The site on 6-carboxy-5,6,7,8-tetrahydropterin synthase from Thermoflavifilum posed a problem of mixed chemistry. Its helices, strands and loops set hydrophobic side chains among acids, a lysine and a histidine, so a binder had to cover nonpolar surface without stranding polar groups.

The target sequence was: MNRVRVTRVFHFEAAHALYGYDGKCRHIHGHGYELHVTLMGEPLQDPSHPKQGMVMDFGDIKQCIQQHIIEQFDHALLLCKHTPFIELADALQQHTDRIVWLDYTPTCENLVIDFARRIQSVLPAHVQLHHLTLYETPSSYASWYAEDQPA

The starting nanobody was: QVQLQESGGGLVQAGGSLRLSCAASERISSLESMGWFRQAPGREREFLAQIRWSDGRTYYAESVKDRTTISRDNAKNTVYLEMNNLNADDTGIYFCAALKRIPGKPNSLSLYWGQGTQVTVSS

Computed backbone of the complex, before any changes:
């Protein structure tokens, strides 16, 4: 049995604001996010399977991450709905559909946790999410590892 | 269409407690959450507490979490706010809010406000 990790990299741009933060991040500002998705599993062994030899087809990985993360977050404004920012909802929504109202403060750490949950809910049974790394700048990132989580 | 009615405001002695309620005029379809905000004179409206309707999970502003409780009565479409150990900084208008999901726009919310109820804390 050989278990292999496969990684695909995605990019999206989003703005956010961290309500109540004691620095500049309390203001609306943007990042070019880079998401590294690492999956793990045994390559399919059935010689008659159209995807034999793969943990998961990179095209299928692309479609999965695009559909469940990138399409929602790319070019969006990310705001916590448990803050006074919700007062802006009607006014903002008159001018844009690209708002994501979140149950949490949209820090890099919280985003990567949310992304892990979204990905785990849609992966095939034979494929595991090994880890995610989300860069909010070229030098600043947060990582989520499955092995770090409680059983 | 949906109207929110706050009650329980008024004059309160410093160190006392407030207990507010907010009833929706009708059951709100696609209700995401209900909660409370307040606005002191000359300041921006401030989030206090919210309860997610699907599972009852509560969220509190850090500044008030130690003395504040939000609760609900699902059958009466009513949310409650209790806040203890009041001081002059708690004076303001307290607003009930309801968040409704918009059909066909999964990332959008519709926000409904009550008219507000005045709470005045005296020494």
């Amino acid at each position: 049995m050989n278990r292999v990790r496969v990684t695909r990299v995605f990019h999206f741009e989003a703005a956010h604001a961290l309500y109540g933060y004691d620095g500049k991040c309390r203001h609306i500002h943007g990042h070019g996010y880079e998401l590294h998705v690492t999956l793990m599993g045994e390559p399919l062994q059935d010689p008659s399977h159209p995807k034999q030899g793969m943990v998961m087809d990179f095209g299928d990985i692309k479609q999965c991450i695009q559909q469940h993360i990138i399409e929602q977050f790319d070019h969006a404004l990310l705001l916590c709905k448990h803050t006074p920012f919700i007062e802006l909802a009607d006014a903002l929504q008159q001018h844009t559909d690209r708002i994501v109202w979140l149950d949490y403060t949209p820090t890099c750490e919280n985003l990567v946790i949310d992304f892990a949950r979204r990905i785990q809910s849609v992966l095939p049974a034979h494929v595991q999410l090994h880890h995610l790394t989300l860069y909010e700048t070229p030098s600043s990132y947060a990582s989520w590892y499955a092995e770090d989580q409680p059983a | 269409q949906v109207q929110l009615q706050e009650s329980g405001g008024g004059l309160v002695q410093a160190g006392g407690s407030l207990r507010l309620s907010c009833a929706a005029s009708e059951r709100i379809s696609s209700l995401e959450s209900m909660g409370w905000f307040r606005q002191a004179p000359g300041r921006e409206r401030e989030f206090l507490a919210q309860i997610r309707w699907s599972d009852g999970r509560t969220y509190y502003a850090e500044s008030v979490k130690d003395r504040t409780t939000i609760s609900r009565d699902n059958a009466k479409n009513t949310v409650y706010l209790e806040m203890n150990n009041l001081n002059a900084d708690d004076t303001g208008i307290y607003f009930c809010a309801a968040l409704k999901r918009i059909p066909g726009k999964p990332n959008s919310l519709s926000l409904y406000w009550g008219q507000g109820t005045q709470v005045t804390v005296s020494s």

All structures and effects described here were computed, and none was measured. Numbering runs sequentially along each chain, with no antibody scheme. Each candidate was made from, and compared with, the best design so far, called the parent. Changed residues always belong to the binder, and the residues they touch belong to the target.

The first candidate changed Gly56 to Asp in CDR2, and Asn107 to Phe and Ser108 to Ile in CDR3. Gly56 had no stable contact, Asn107 grazed Gln72, Ile99 and Trp101, and Ser108 grazed Gln93. It underperformed in silico and was dropped. With no reliable pose, the cause could not be traced to any one change.

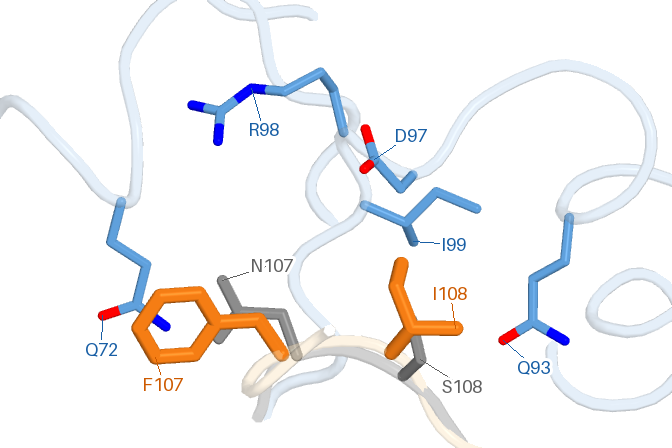
Asn107 to Phe and Ser108 to Ile, with old side chains gray, new ones orange, and target residues including Gln72, Gln93 and Ile99 blue. Here and below, any dashes link polar atoms that lie close in one sampled model; the description keeps to bonds found in a majority of the models.

Leu109 to Ser altered a CDR3 residue that lay against Trp101 and hydrogen-bonded through its backbone to Gln93. This was predicted to be highly damaging, and the parent stayed. No dependable pose emerged, but serine is probably too small and polar to cover a tryptophan ring.

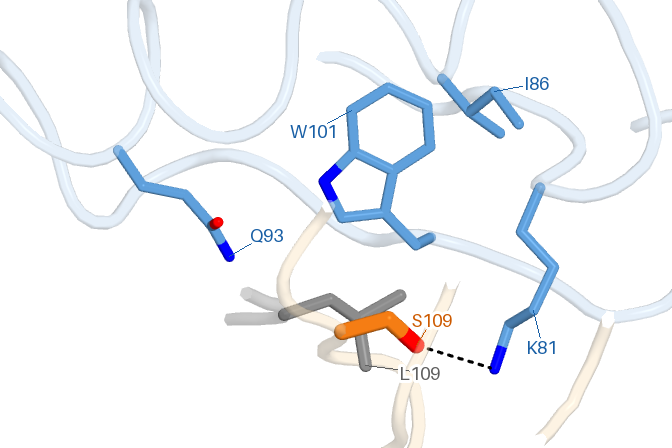
Leu109 to Ser beside target Ile86, Gln93 and Trp101.

Leu109 to Pro came together with Glu32 to Asp in CDR1, where the glutamate formed a salt bridge with Lys81 and sat near the like charge of Asp103. The pair was predicted to bind far worse and was discarded. The model could not place it confidently. Proline lacks a backbone NH and restricts the loop, which may have disturbed the bond to Gln93, though the changes were not separated.

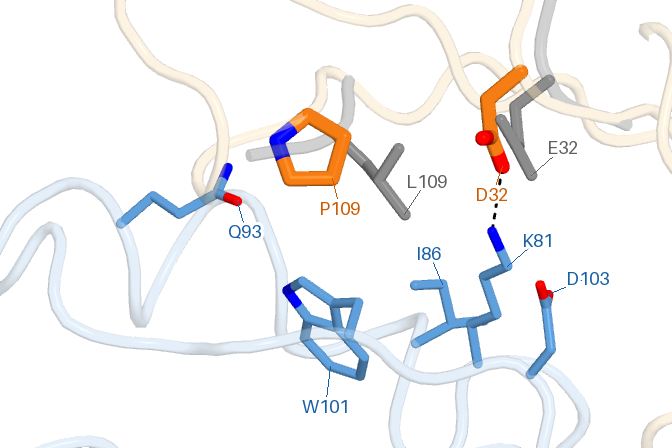
Leu109 to Pro and Glu32 to Asp near target Lys81, Gln93, Trp101 and Asp103.

Leu109 to Ile was combined with Gln50 to Asn in CDR2, where the glutamine touched and hydrogen-bonded to His82. The combination was expected to enhance affinity greatly and became the parent. Ile109 kept leucine's contacts and added Ile86 and Ala89, while Asn50 rested on His82 without the hydrogen bond. Elsewhere, binder Leu99 reached Lys81 and binder Phe47 left Thr83 and Pro84. Fuller coverage of the hydrophobic patch was a plausible reason, but neither change could claim the gain alone.

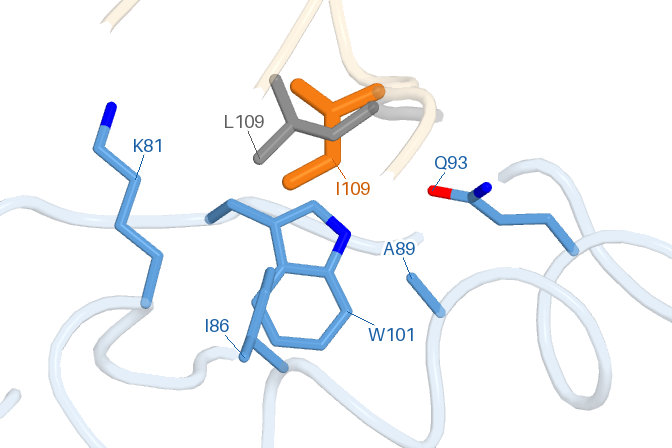
Leu109 to Ile among target Ile86, Ala89, Gln93 and Trp101.

The next candidate reversed both, Asn50 to Gln and Ile109 to Leu, and added Ser33 to Ala at a CDR1 position with no lasting contact. It underperformed badly in silico and was set aside. Gln50 hydrogen-bonded to His82 and the Lys81 backbone, but Leu109 lost Ile86 and Ala89, and binder Leu111 also left Ile86. Packing there seemed to matter more than the extra hydrogen bonds.

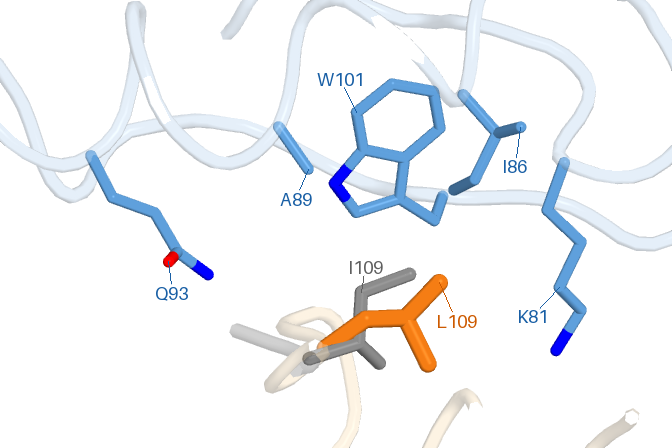
Ile109 to Leu near target Lys81, Ile86, Ala89 and Trp101.

Arg101 to Pro changed a CDR3 residue with no regular partner on the target. It was predicted to be tolerated, with essentially no difference, so the parent was retained. Proline made no stable contact either, consistent with a position outside the interface.

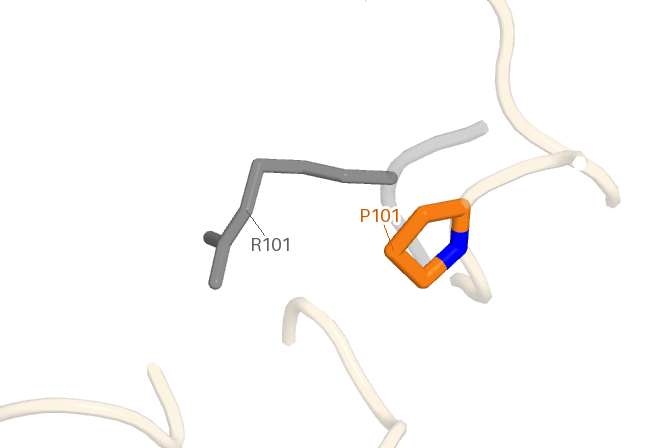
Arg101 to Pro, with no target residue close enough to draw.

Leu99 to Val shortened a CDR3 side chain that lay against Lys81 and Ile86. The change was expected to reduce affinity and was not kept. Valine lost both contacts, apparently for lack of reach.

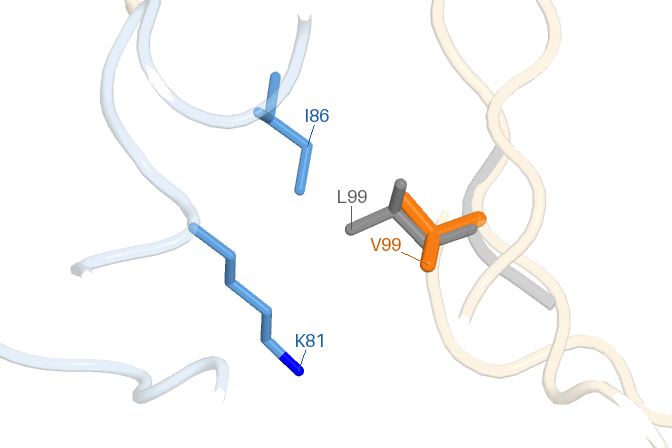
Leu99 to Val beside target Lys81 and Ile86.

Leu111 to Asp put a charge on another CDR3 residue touching Ile86. The candidate was predicted to bind much worse and was rejected. Its pose was uncertain, but a carboxylate would probably sit poorly against Ile86, with the target's acidic Glu87 and Asp90 nearby.

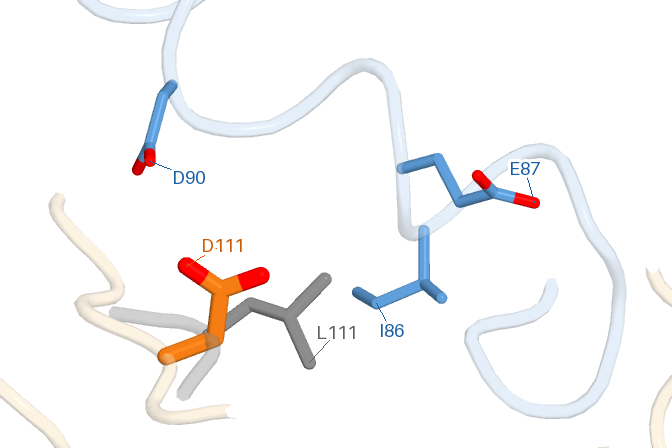
Leu111 to Asp, overlaid on the parent's pose, near target Ile86, Glu87 and Asp90.

Leu99 to Phe enlarged the side chain facing Lys81 and Ile86. It underperformed in silico, leaving the parent in place. The ring kept both contacts and binder Asn107 gained Val100, but framework Trp113 lost Glu87. Together with the valine result, this suggested a space sized for leucine.

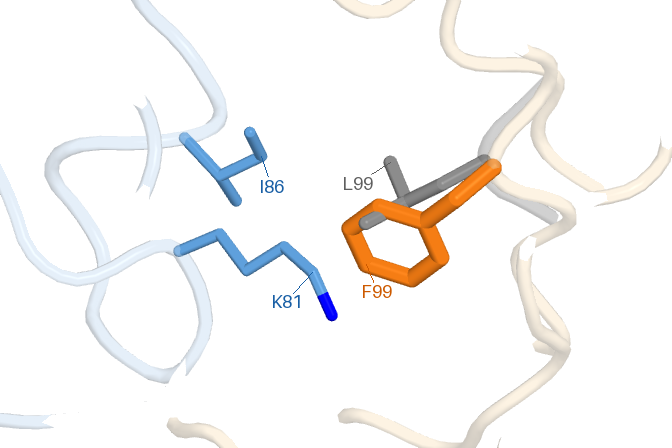
Leu99 to Phe beside target Lys81 and Ile86.

Leu111 to Pro replaced the leucine on Ile86 with a compact ring. This was predicted to be advantageous and was carried forward. Proline only brushed Ile86, Ala89 and Asp90, but its binder neighbors gained contacts: Ile109 with Lys81, Trp113 with Ile86, and Ser110 through a hydrogen bond to Asp90. The benefit probably came indirectly, from the shape of the loop.

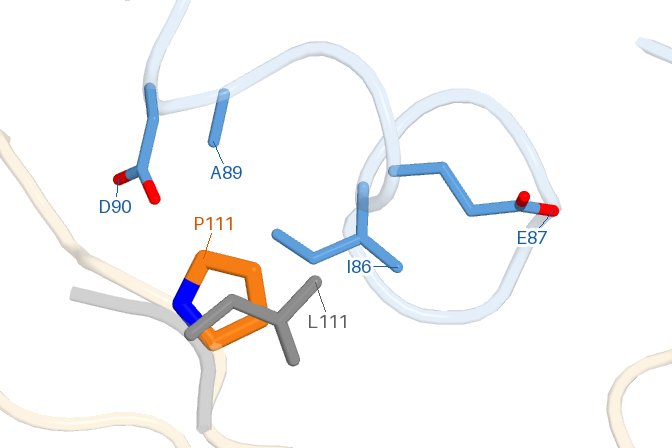
Leu111 to Pro near target Ile86, Glu87, Ala89 and Asp90.

Pro111 to Met and Asn50 to Val then altered that light contact and the residue resting on His82. The pair was expected to reduce affinity sharply and went no further. No trustworthy pose was found. Losing either proline's constraint or the polar amide beside the histidine could have been responsible.

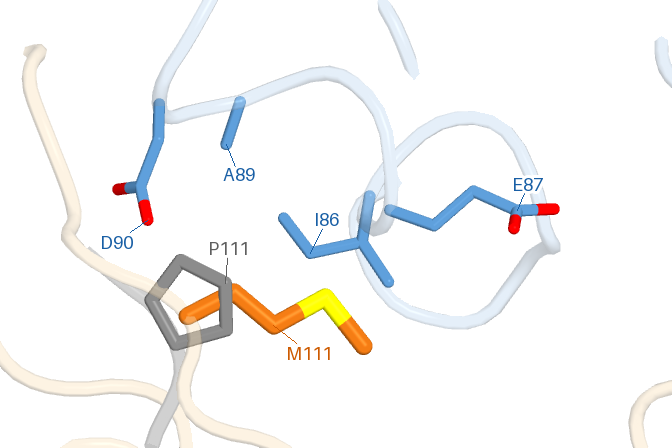
Pro111 to Met near target Ile86, Ala89 and Asp90.

Leu99 to Ala trimmed the contact with Lys81 and Ile86, while Ser108 to Arg lengthened a residue skimming Gln93. Predicted binding was far worse, and neither was adopted. Arg108 formed a salt bridge with Asp97 and a hydrogen bond to the Gln93 backbone, but Ala99 had no stable contact. Binder Glu44 also lost Tyr19, and binder Tyr59 its hydrogen bond to Asp103. As with valine, the gap at position 99 was a likely cost.

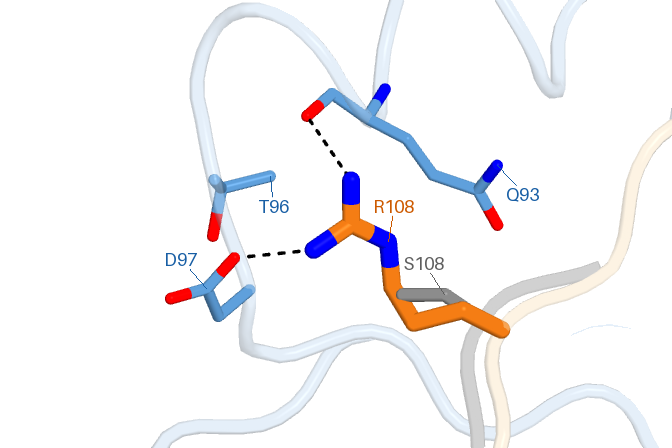
Ser108 to Arg near target Gln93, Thr96 and Asp97.

Another candidate changed Tyr59 to Lys in CDR2, Asn107 to Gln and Ser110 to Lys. Tyr59 had touched His82 and hydrogen-bonded to Asp103, Asn107 had only glancing contacts, and Ser110 had bonded to Asp90. The set was predicted to be damaging and was dropped. Yet Lys59 kept His82 and bonded to the Asp103 backbone, Gln107 bonded to Gln72 and the Trp101 backbone, and Lys110 formed a salt bridge with Asp90. These contacts did not explain the decline.

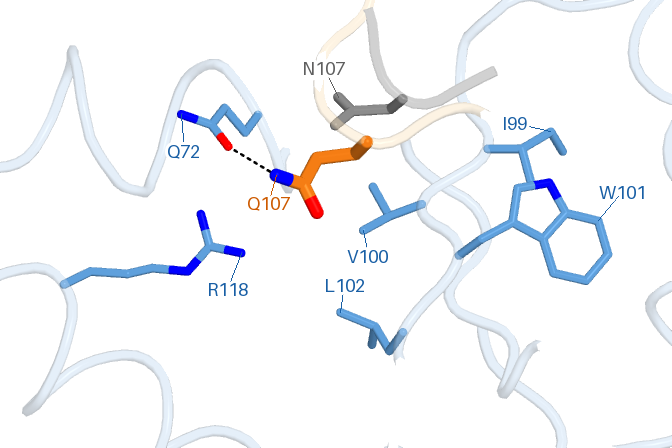
Asn107 to Gln near target Gln72, Val100 and Trp101.

Ile109 to Lys charged the residue spanning Lys81, Ile86 and Trp101. It underperformed by a wide margin in silico, and the parent stood. Lysine kept Trp101 and the backbone bond to Gln93 but lost the other two partners, while binder Ser110 lost its bond to Asp90. A positive charge probably suited neither the hydrophobic patch nor the adjacent target Lys81.

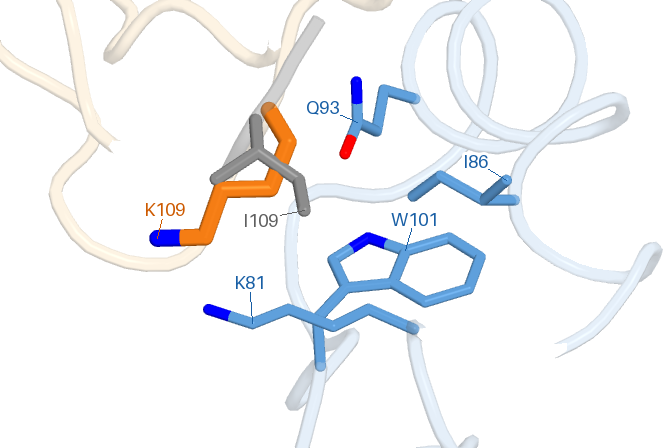
Ile109 to Lys among target Lys81, Ile86, Gln93 and Trp101.

Asn107 to Asp, Ile109 to Val and Ser110 to Thr together changed the glancing contact near Trp101, the hydrophobic contact and the bond to Asp90. This candidate was predicted to bind worse and was not retained. Asp107 gained a salt bridge with Arg118 and a backbone bond with Trp101, and Thr110 switched to Gln93. Val109 kept only Trp101, so lost packing may have outweighed the new polar contacts.

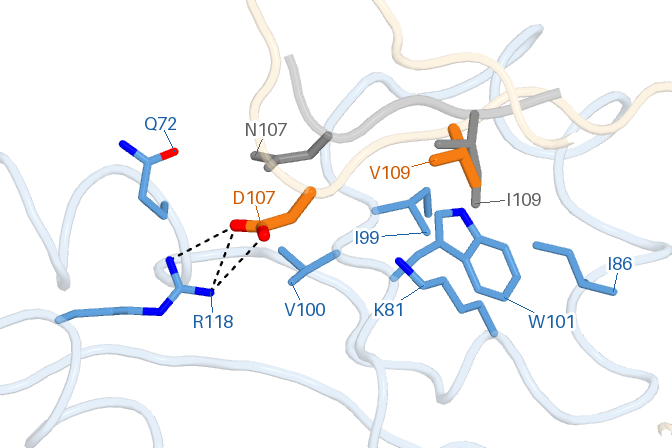
Ile109 to Val and Asn107 to Asp near target Ile86, Trp101 and Arg118.

Glu32 to Asp returned, now with Tyr59 to Phe and Ser108 to Asp. The old residues had respectively paired with Lys81 near Asp103, touched His82 and Asp103, and grazed Gln93. The trio outperformed the parent in silico and replaced it. Asp32 kept the salt bridge without crowding Asp103, Phe59 kept its packing without the hydrogen bond, and Asp108 settled against Gln93. Binder Asn50 bonded to His82, although binder Arg101 came close to the like charge of Lys81. Less repulsion between acids may have helped, but no change was isolated.

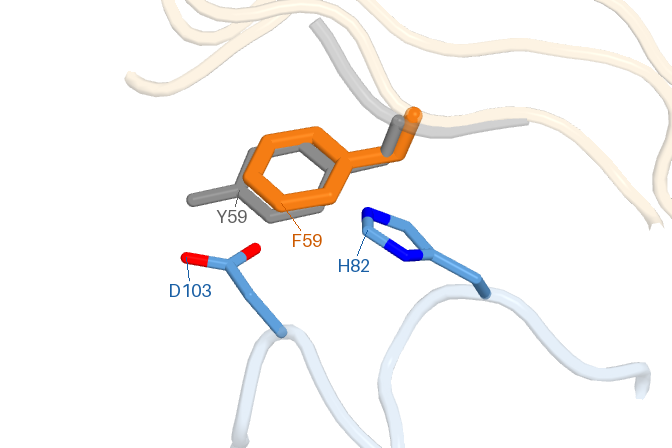
Tyr59 to Phe beside target His82 and Asp103.

Asp32 to Arg reversed the charge paired with Lys81. The reversal was predicted to be severely damaging and was discarded. No credible pose remained, presumably because attraction to the lysine had become repulsion.

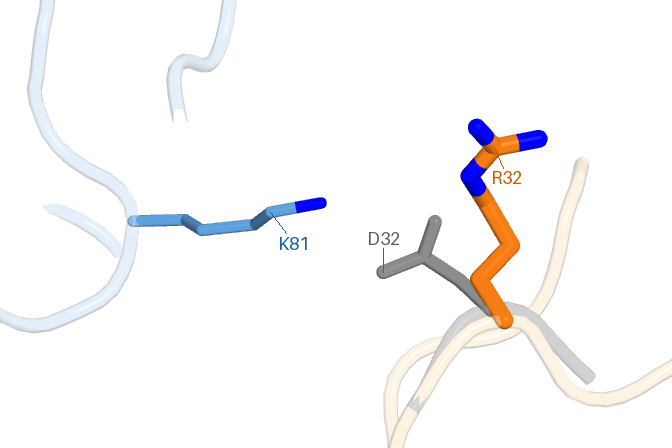
Asp32 to Arg, overlaid on the parent's pose, beside target Lys81.

Asn107 to Leu and Ile109 to Leu altered the loose contact around Gln72 and Ile99 and the packing on Lys81, Ile86 and Trp101. They were expected to reduce affinity greatly, so the parent stayed. The pose was unresolved and the cause ambiguous, since both a hydrophobic residue at 107 and a return to leucine at 109 had appeared in earlier declines.

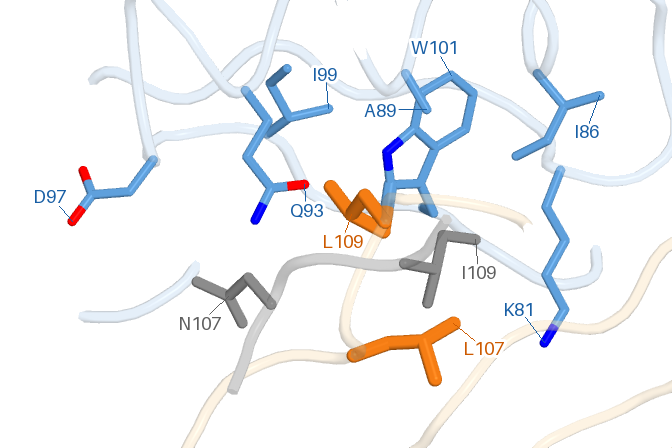
Ile109 to Leu and Asn107 to Leu near target Ile86, Ile99 and Trp101.

The best design therefore carried Asp32, Asn50, Phe59, Asp108, Ile109 and Pro111. It was predicted to bind far better than the start, with a confidently modelled interface.

Its sequence was: QVQLQESGGGLVQAGGSLRLSCAASERISSLDSMGWFRQAPGREREFLANIRWSDGRTFYAESVKDRTTISRDNAKNTVYLEMNNLNADDTGIYFCAALKRIPGKPNDISPYWGQGTQVTVSS

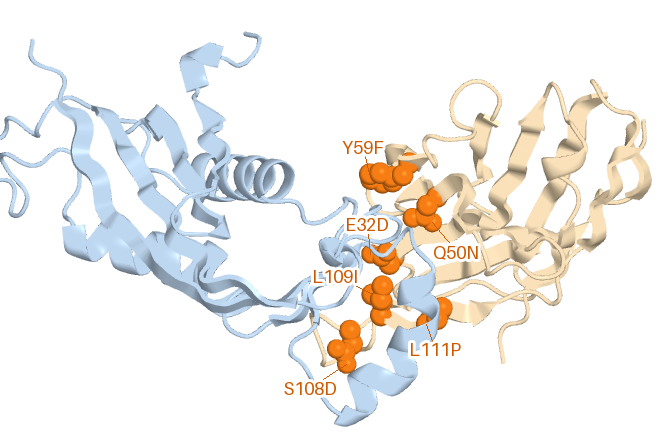
The final complex, with the target pale blue, the binder pale orange and side chains that differ from the start as orange spheres.

Overall, the predictions favored closely fitted hydrophobic coverage of target Lys81, Ile86 and Trp101. On the binder, that meant leucine at 99 and isoleucine at 109, with the latter's backbone bonded to Gln93, supported by proline at 111 and framework Phe37 and Trp113. Around this core they favored an acid at 32 for Lys81. The best design also held His82 with binder Phe47, Asn50 and Phe59, Asp103 with binder Arg52, and Asp90 with binder Ser110, though these were not tested singly. The predictions disfavored shrinking or enlarging position 99, serine or lysine at 109, an acid at 111 and a positive charge at 32. New salt bridges at the edge never rescued a candidate that had lost hydrophobic packing.